Researcher: The target is L-rhamnose mutarotase from Rhodobacterales: MIRRAWAMQLKPGCEAAYKAAHDAIWPEMLALMQQSGVMRFDIFRHGLTLFAVQDRIGAPPDAPPDPVMRRWWAHMAPLMETHPDNRPIQTELDLMFRFDASTKDKPHDHSQF

The starting nanobody is: QVQLQESGGGLVQPGSSLRLSCAASGFTFRFMIMHWVRQAPGKGPEWVSIIFGYGGVTNYATSVKGRFSISRDNPSKTLYLQMNSLRPEDSAVYYCARSKSYYDDGDELKYEIDYRGQGTQVTVSS

Here is the predicted structure of the unmutated complex.
Amino acid sequence: MIRRAWAMQLKPGCEAAYKAAHDAIWPEMLALMQQSGVMRFDIFRHGLTLFAVQDRIGAPPDAPPDPVMRRWWAHMAPLMETHPDNRPIQTELDLMFRFDASTKDKPHDHSQF
Amino acid sequence: QVQLQESGGGLVQPGSSLRLSCAASGFTFRFMIMHWVRQAPGKGPEWVSIIFGYGGVTNYATSVKGRFSISRDNPSKTLYLQMNSLRPEDSAVYYCARSKSYYDDGDELKYEIDYRGQGTQVTVSS
């Protein structure tokens, strides 16, 4: 299981619209995330800065973006800072500390996949 | 409506290779996790391999790791299993299956298989 964290930036006034868009996330986007190996994904906000934490099986895909992903990027692009192709601008966050109290009390859940 | 049709089985000698295929129809193939499962006579089903719909995420049972290779071609809706260095203990009916994953109680990754094919027989004997 690989963990990534990154920051993204909202445009001013887009906080509620961003939340609403994710509350109504397309079922196809959920399927695509699962199919790419994403197992857990949280997005937090403070001010206009978004903080994403993602747990995944394997490295991020080295494949062309699925058409559903491109449509989602276009859907979200008016609300946030993006590259010219509508991908959100991402600033990688360094892991500074991790504690996991539960590893001795639970089986390693998915290492065999 | 949903169909999975396996092919490519046969009788081969130890050390041989076979390539199994599974033709899928009736669903959006790239949105389903695909598996190979095998069943030898008098034994329960044994999971062999998994492949996710996007990005090449795969895994294998320890007994076949390094010898078997799962792949898929999403445009043609076809799943493959390349089996190399075949052994007599690999003899079984091989099934193609589809699933989605979920966390059971949040701690354990589970797969819900809802369809499998009719199977293709692989027999490895001297």
């Amino acid at each position: 299981m690989i963990r990534r964290a990154w920051a993204m930036q909202l445009k001013p006034g887009c906080e509620a619209a961003y939340k609403a868009a994710h509350d109504a996330i397309w079922p196809e986007m959920l399927a695509l995330m699962q199919q790419s190996g994403v197992m857990r994904f949280d997005i937090f906000r403070h001010g206009l800065t978004l903080f994403a934490v993602q747990d995944r099986i394997g490295a991020p895909p080295d494949a062309p973006p699925d058409p559903v992903m491109r449509r989602w990027w276009a859907h979200m692009a008016p609300l946030m800072e993006t590259h010219p192709d509508n991908r959100p601008i991402q600033t990688e966050l360094d892991l500074m500390f991790r504690f996991d109290a539960s590893t001795k009390d639970k089986p390693h859940d998915h290492s065999q996949f | 409506q949903v169909q999975l049709q396996e092919s490519g089985g046969g009788l081969v000698q130890p050390g041989s290779s076979l390539r199994l295929s599974c033709a899928a129809s009736g669903f959006t193939f790239r949105f389903m996790i695909m598996h190979w499962v095998r069943q030898a006579p008098g034994k329960g089903p044994e999971w062999v391999s998994i492949i996710f719909g996007y990005g090449g995420v795969t895994n294998y049972a320890t007994s076949v790791k390094g010898r078997f290779s799962i792949s898929r071609d999403n445009p043609s809706k076809t799943l493959y299993l390349q089996m190399n260095s075949l052994r007599p203990e690999d003899s079984a009916v091989y099934y193609c299956a589809r699933s989605k994953s979920y966390y059971d109680d949040g701690d354990e990754l589970k797969y819900e298989i809802d369809y499998r094919g009719q199977g293709t027989q692989v027999t490895v004997s001297s």

Modeller: All structures and outcomes here come from computation, not experiment.

Researcher: Numbering sequentially along each chain, what does asparagine in place of the binder's Arg30 do?

Modeller: Arg30, in CDR1, forms a salt bridge with target Asp66. Computed binding goes down. No reliable pose emerges, but losing the charge pair is the likely cause.

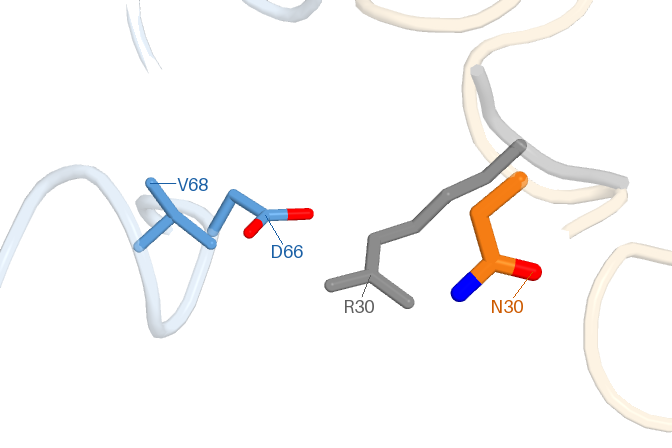
Asparagine (orange) in place of Arg30 (gray), overlaid on the earlier pose, with target Asp66 and Val68 (blue). Throughout, dashed lines are the polar contacts of just the one model drawn; a bond that most other predictions lack is treated as absent in the text.

Researcher: And glutamate in place of Tyr54, in CDR2?

Modeller: Tyr54 lies against target Leu32, Gln35, Ser36 and Pro61, and hydrogen-bonds to the backbones of Gln35 and Pro64. The mutation is predicted to impair binding. The pose is uncertain, but a carboxylate probably cannot replace the ring's broad packing.

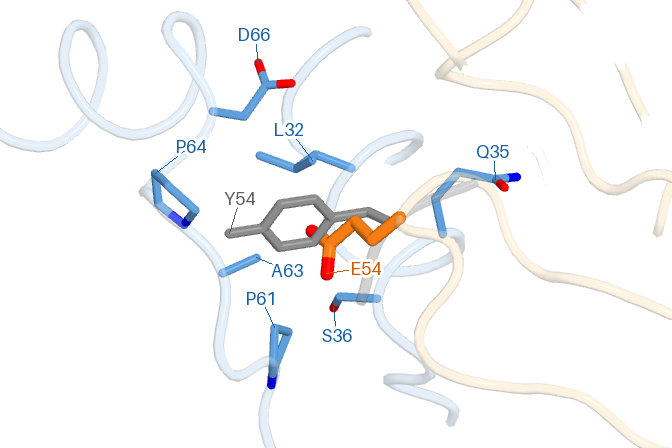
Glutamate in place of Tyr54, overlaid on the earlier pose, with target Gln35, Pro61 and Pro64.

Researcher: What about tyrosine in place of Arg30, with arginine in place of Gly106?

Modeller: Arg30 pairs with target Asp66, while Gly106 in CDR3 has no consistent partner. This design is predicted to be deleterious and has no dependable pose. The missing salt bridge could again explain it, though either mutation may contribute.

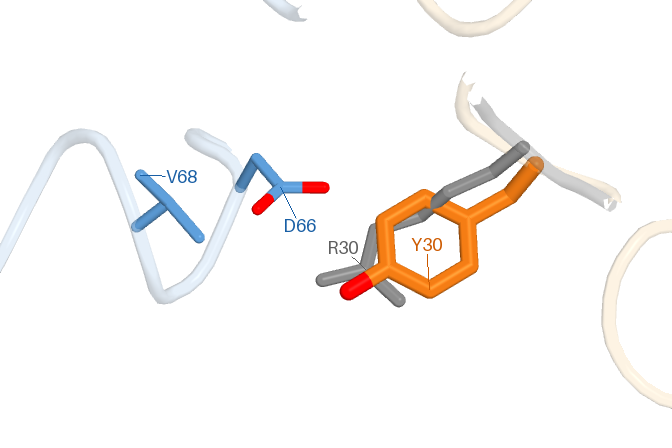
Tyrosine in place of Arg30, overlaid on the earlier pose, with target Asp66 and Val68.

Researcher: Tyrosine in place of Met32, in CDR1?

Modeller: Met32 only grazes target Gln35. Computed binding drops, and the placement becomes unclear. So slight a contact does not explain the loss.

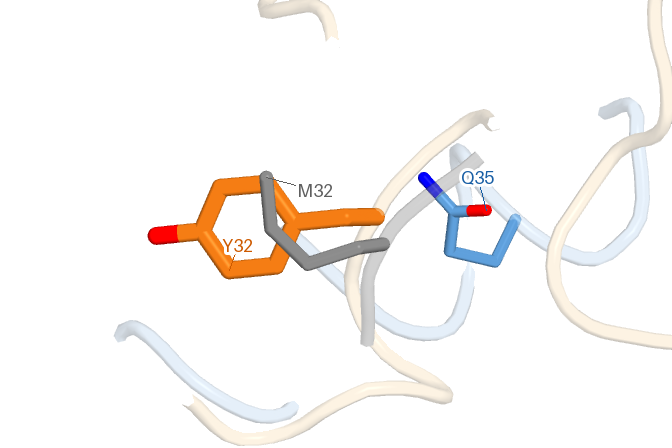
Tyrosine in place of Met32, with target Gln35.

Researcher: Next door, how does leucine in place of Phe31 fare?

Modeller: Phe31 rests on the target helix at Glu28 and Ala31, with a backbone hydrogen bond to Gln35. Leucine is predicted to impair binding. Its contacts are unresolved, but it may cover the helix less well than a flat ring.

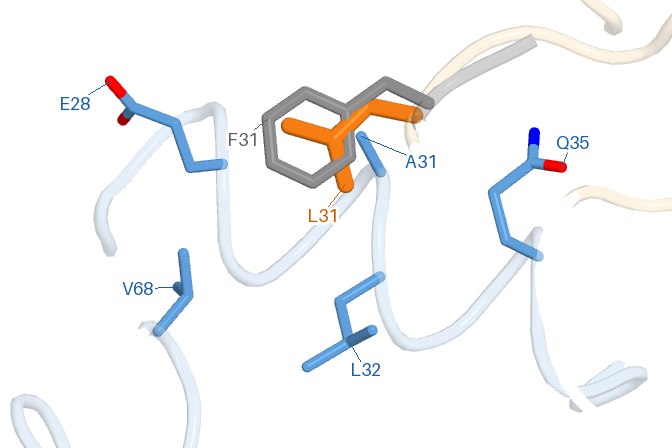
Leucine in place of Phe31, with target Glu28, Ala31 and Gln35.

Researcher: Threonine in place of Phe52, plus serine in place of Gly55?

Modeller: In CDR2, Phe52 covers target Gln35, Gly37 and Met39, and Gly55 brushes Pro61. Computed binding goes down, with no trustworthy pose. Lost aromatic packing is plausible, but the two effects cannot be separated.

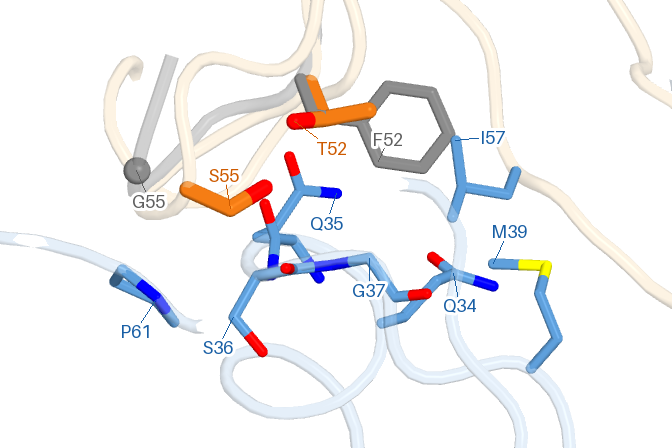
Threonine and serine in place of Phe52 and Gly55, overlaid on the earlier pose, with target Gln35, Met39 and Pro61.

Researcher: What about leucine in place of Glu108, in CDR3?

Modeller: Glu108 just reaches target Asp109. The mutation is predicted to be neutral, so the starting design remains the current lead. Leucine meets target Pro107 and binder Tyr54 meets Asp66, but hydrogen bonds from Tyr54 to target Pro64 and from binder Ser101's backbone to target Gln34 disappear. Gains and losses may cancel.

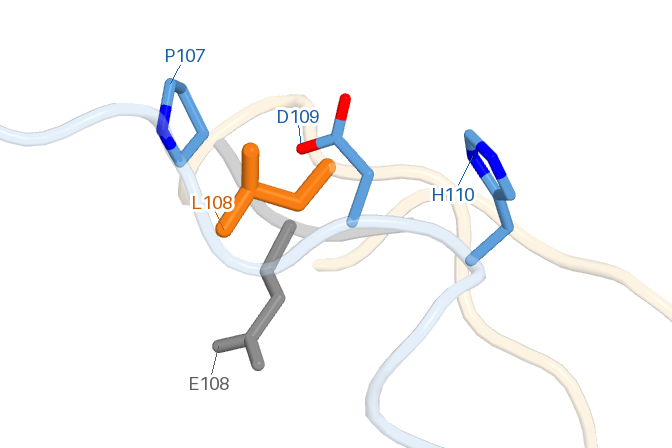
Leucine in place of Glu108, with target Pro107, Asp109 and His110.

Researcher: Threonine in place of Tyr54, together with leucine in place of Gly55?

Modeller: Tyr54 spans the target's Gln35 helix and Pro61 loop, and Gly55 skims that proline. The pair is predicted to be deleterious, and the pose is unsettled. Threonine may be too short to span the gap, or leucine may crowd the turn.

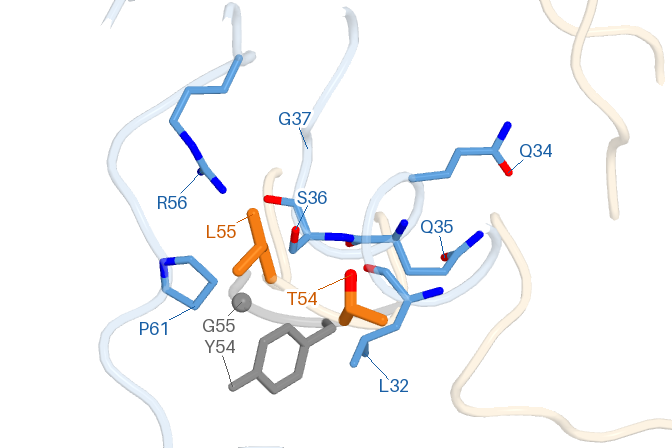
Threonine and leucine in place of Tyr54 and Gly55, overlaid on the earlier pose, with target Gln35, Ser36 and Pro61.

Researcher: And histidine in place of Phe31?

Modeller: This replaces the ring lying on target Glu28 and Ala31. Computed binding falls, without a reliable pose. Taken with leucine, that suggests the position needs both a ring and a hydrophobic surface.

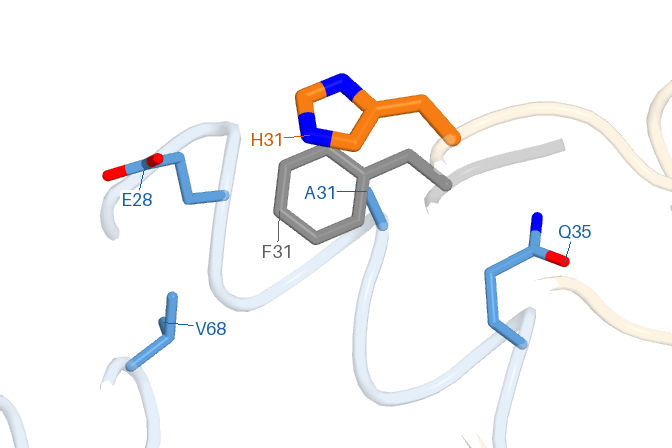
Histidine in place of Phe31, with target Glu28, Ala31 and Gln35.

Researcher: What does glutamate in place of Arg30 do?

Modeller: It reverses the charge facing target Asp66 and is predicted to impair binding. The geometry is uncertain. Like charges may repel, but the shared feature of all three replacements is the loss of the positive charge.

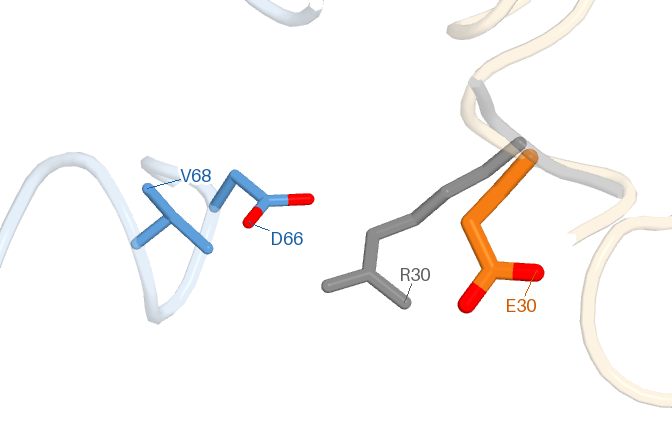
Glutamate in place of Arg30, overlaid on the earlier pose, with target Asp66 and Val68.

Researcher: Isoleucine in place of Val57, in CDR2?

Modeller: The binder's Val57 touches the target's Ile57. Computed binding goes up sharply, making this the current lead. The new isoleucine sits against target Ser36, and binder Phe52 takes up the contact with target Ile57, although binder Ser101 loses its backbone bond to Gln34. The extra carbon probably helps CDR2 fit more snugly.

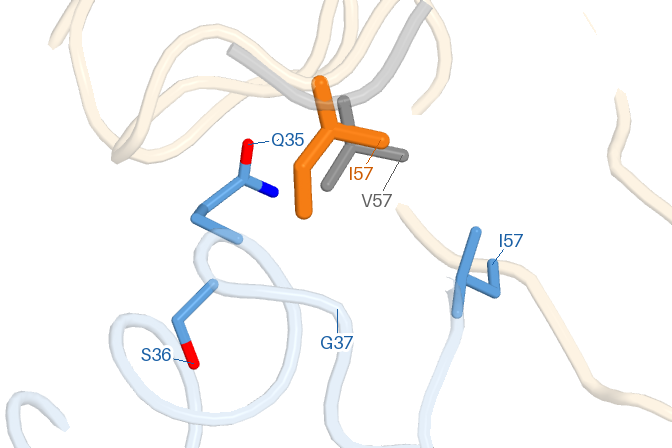
Isoleucine in place of Val57, with target Ser36, Gly37 and Ile57.

Researcher: On that design, what about valine in place of Leu109, in CDR3?

Modeller: Leu109 leans on target Met39. Valine is predicted to improve binding and is carried forward. It touches both Met39 and Ile57 of the target. Within the binder, Ser101 regains its backbone bond, Tyr103 reaches target Met1, and Phe31 takes over target Leu32 from Tyr54. A shorter hydrophobic side chain may let the loop settle closer.

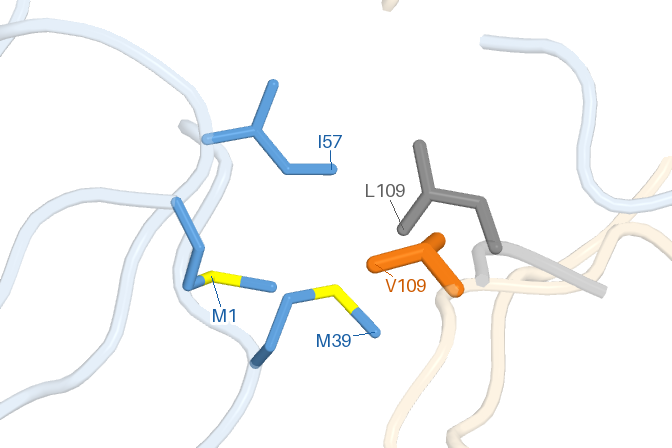
Valine in place of Leu109, with target Met1, Met39 and Ile57.

Researcher: Histidine in place of Ile33, with leucine in place of Tyr103?

Modeller: Ile33 in CDR1 hardly reaches target Gln35, while Tyr103 in CDR3 contacts Met1, Met39 and Arg40. Computed binding goes up, and both mutations join the current lead. His33 nestles against target Gln34 and Gln35, hydrogen-bonding to the latter through backbone and side chain. Leu103 keeps the methionine contacts, while binder Ser101 gains packing against target Gln34, and Val109 against Met1. The new hydrogen bonds may help, but neither mutation can be credited alone.

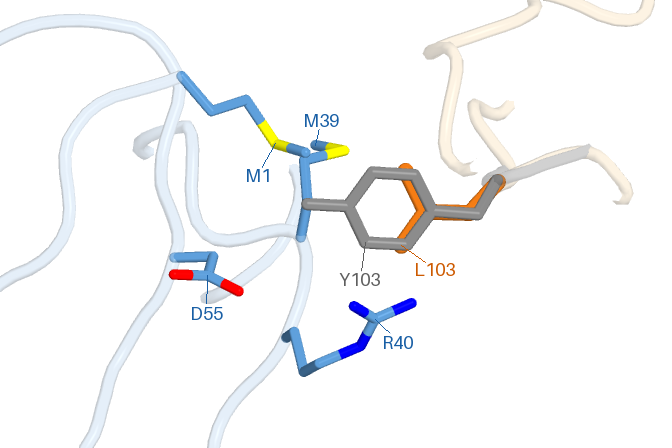
Leucine in place of Tyr103, with target Met1, Met39 and Arg40.

Researcher: How about glycine in place of Lys100 and serine in place of Asp107?

Modeller: In CDR3, Lys100 grazes target Gln34, and Asp107 forms a salt bridge with target Arg40. The design is predicted to be strongly deleterious, with no clear pose. The lost charge pair, a floppier loop or both could be responsible.

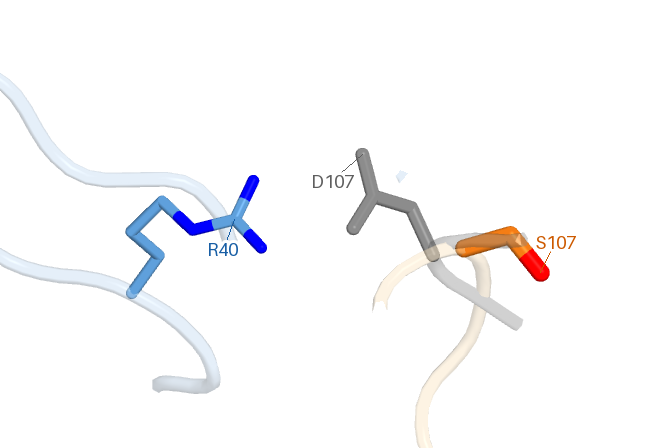
Serine in place of Asp107, overlaid on the earlier pose, with target Arg40.

Researcher: Aspartate in place of Met32, with serine in place of Gly55?

Modeller: Met32 lightly touches target Gln35, as Gly55 does Pro61 and Ala63. Computed binding goes down steeply, and no dependable pose remains. These marginal contacts do not explain it, though either residue might support its loop's shape.

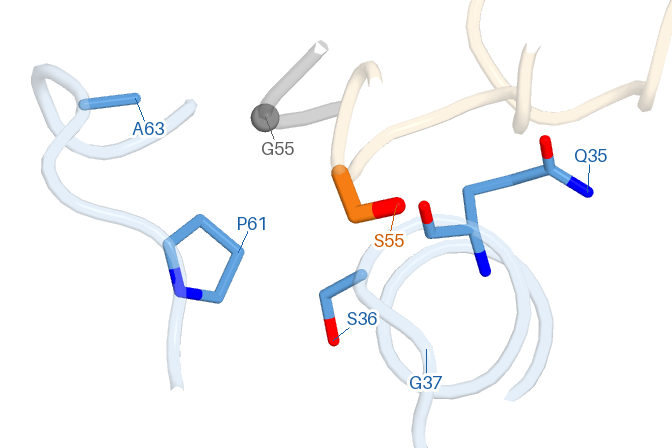
Serine in place of Gly55, overlaid on the earlier pose, with target Pro61 and Ala63.

Researcher: And isoleucine in place of Leu103?

Modeller: Leu103 lies against target Met1 and Met39. Computed binding is essentially unchanged, so leucine stays. Isoleucine keeps Met39 and trades Met1 for Arg40, apparently an even exchange.

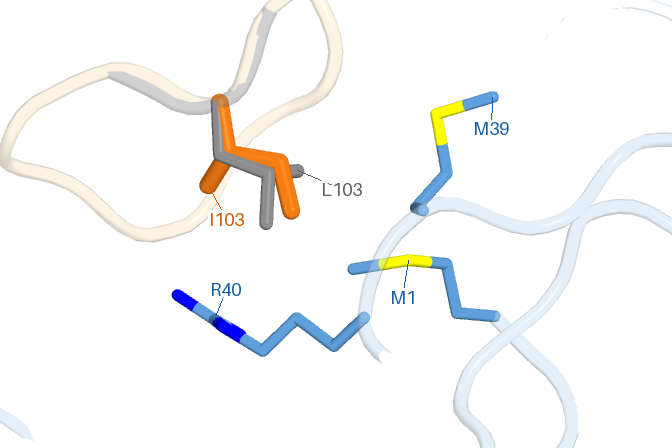
Isoleucine in place of Leu103, with target Met1, Met39 and Arg40.

Researcher: What does arginine in place of Phe52 do?

Modeller: Phe52 now covers target Gln35, Gly37 and Ile57. Arginine is predicted to impair binding severely. It cannot be placed reliably, but like threonine it removes a ring that probably suits this partly hydrophobic patch.

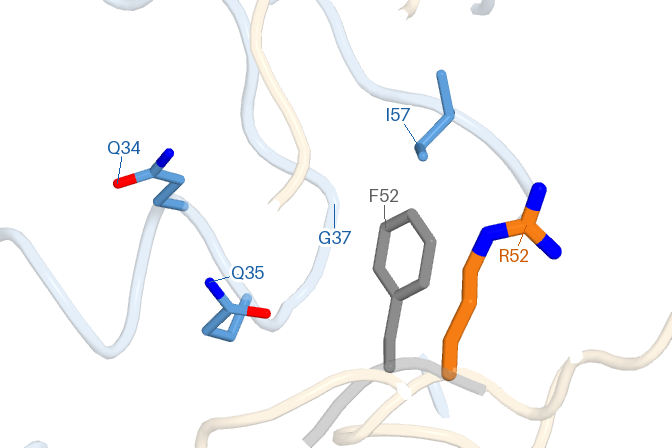
Arginine in place of Phe52, with target Gln35, Gly37 and Ile57.

Researcher: Which design ranks highest overall?

Modeller: The one with histidine in place of Ile33, isoleucine in place of Val57, leucine in place of Tyr103 and valine in place of Leu109. Its computed binding is far above the start's, and its interface is confidently predicted.

Its sequence is: QVQLQESGGGLVQPGSSLRLSCAASGFTFRFMHMHWVRQAPGKGPEWVSIIFGYGGITNYATSVKGRFSISRDNPSKTLYLQMNSLRPEDSAVYYCARSKSYLDDGDEVKYEIDYRGQGTQVTVSS

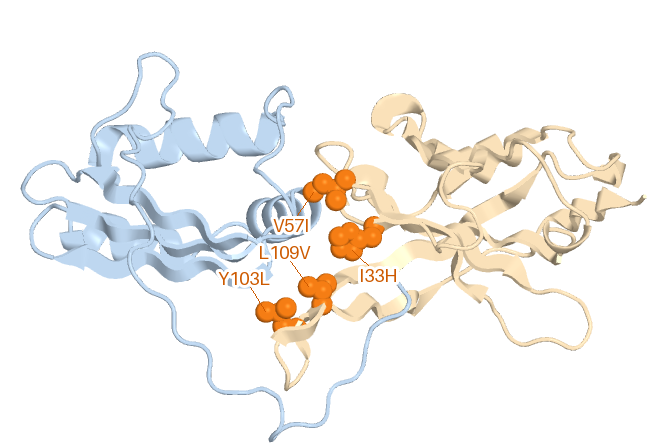
The final complex, with the target pale blue, the binder pale orange and side chains that differ from the start as orange spheres.

Researcher: What does this target want from a binder?

Modeller: The predictions favor surrounding target Gln35 with hydrogen bonds from binder Phe31, His33, Gly53 and Tyr54, while Ser101 bonds to neighbouring Gln34. They favor aromatic packing from binder Phe31, Phe52 and Tyr54, and salt bridges from binder Arg30 to target Asp66 and binder Asp107 to target Arg40.

Aliphatic side chains suit the binder elsewhere: isoleucine at 57 against target Ser36, and valine at 109 with leucine or isoleucine at 103 against target Met39. Binder His35, Trp47 and Tyr111 gather around target Phe113, though no mutation tests them.

The predictions argue against removing the binder's positive charge at 30, replacing its aromatics at 31, 52 or 54 with smaller or charged residues, or putting tyrosine at 32. They also favor keeping Gly55, Lys100 and Asp107, although that evidence comes only from paired mutations.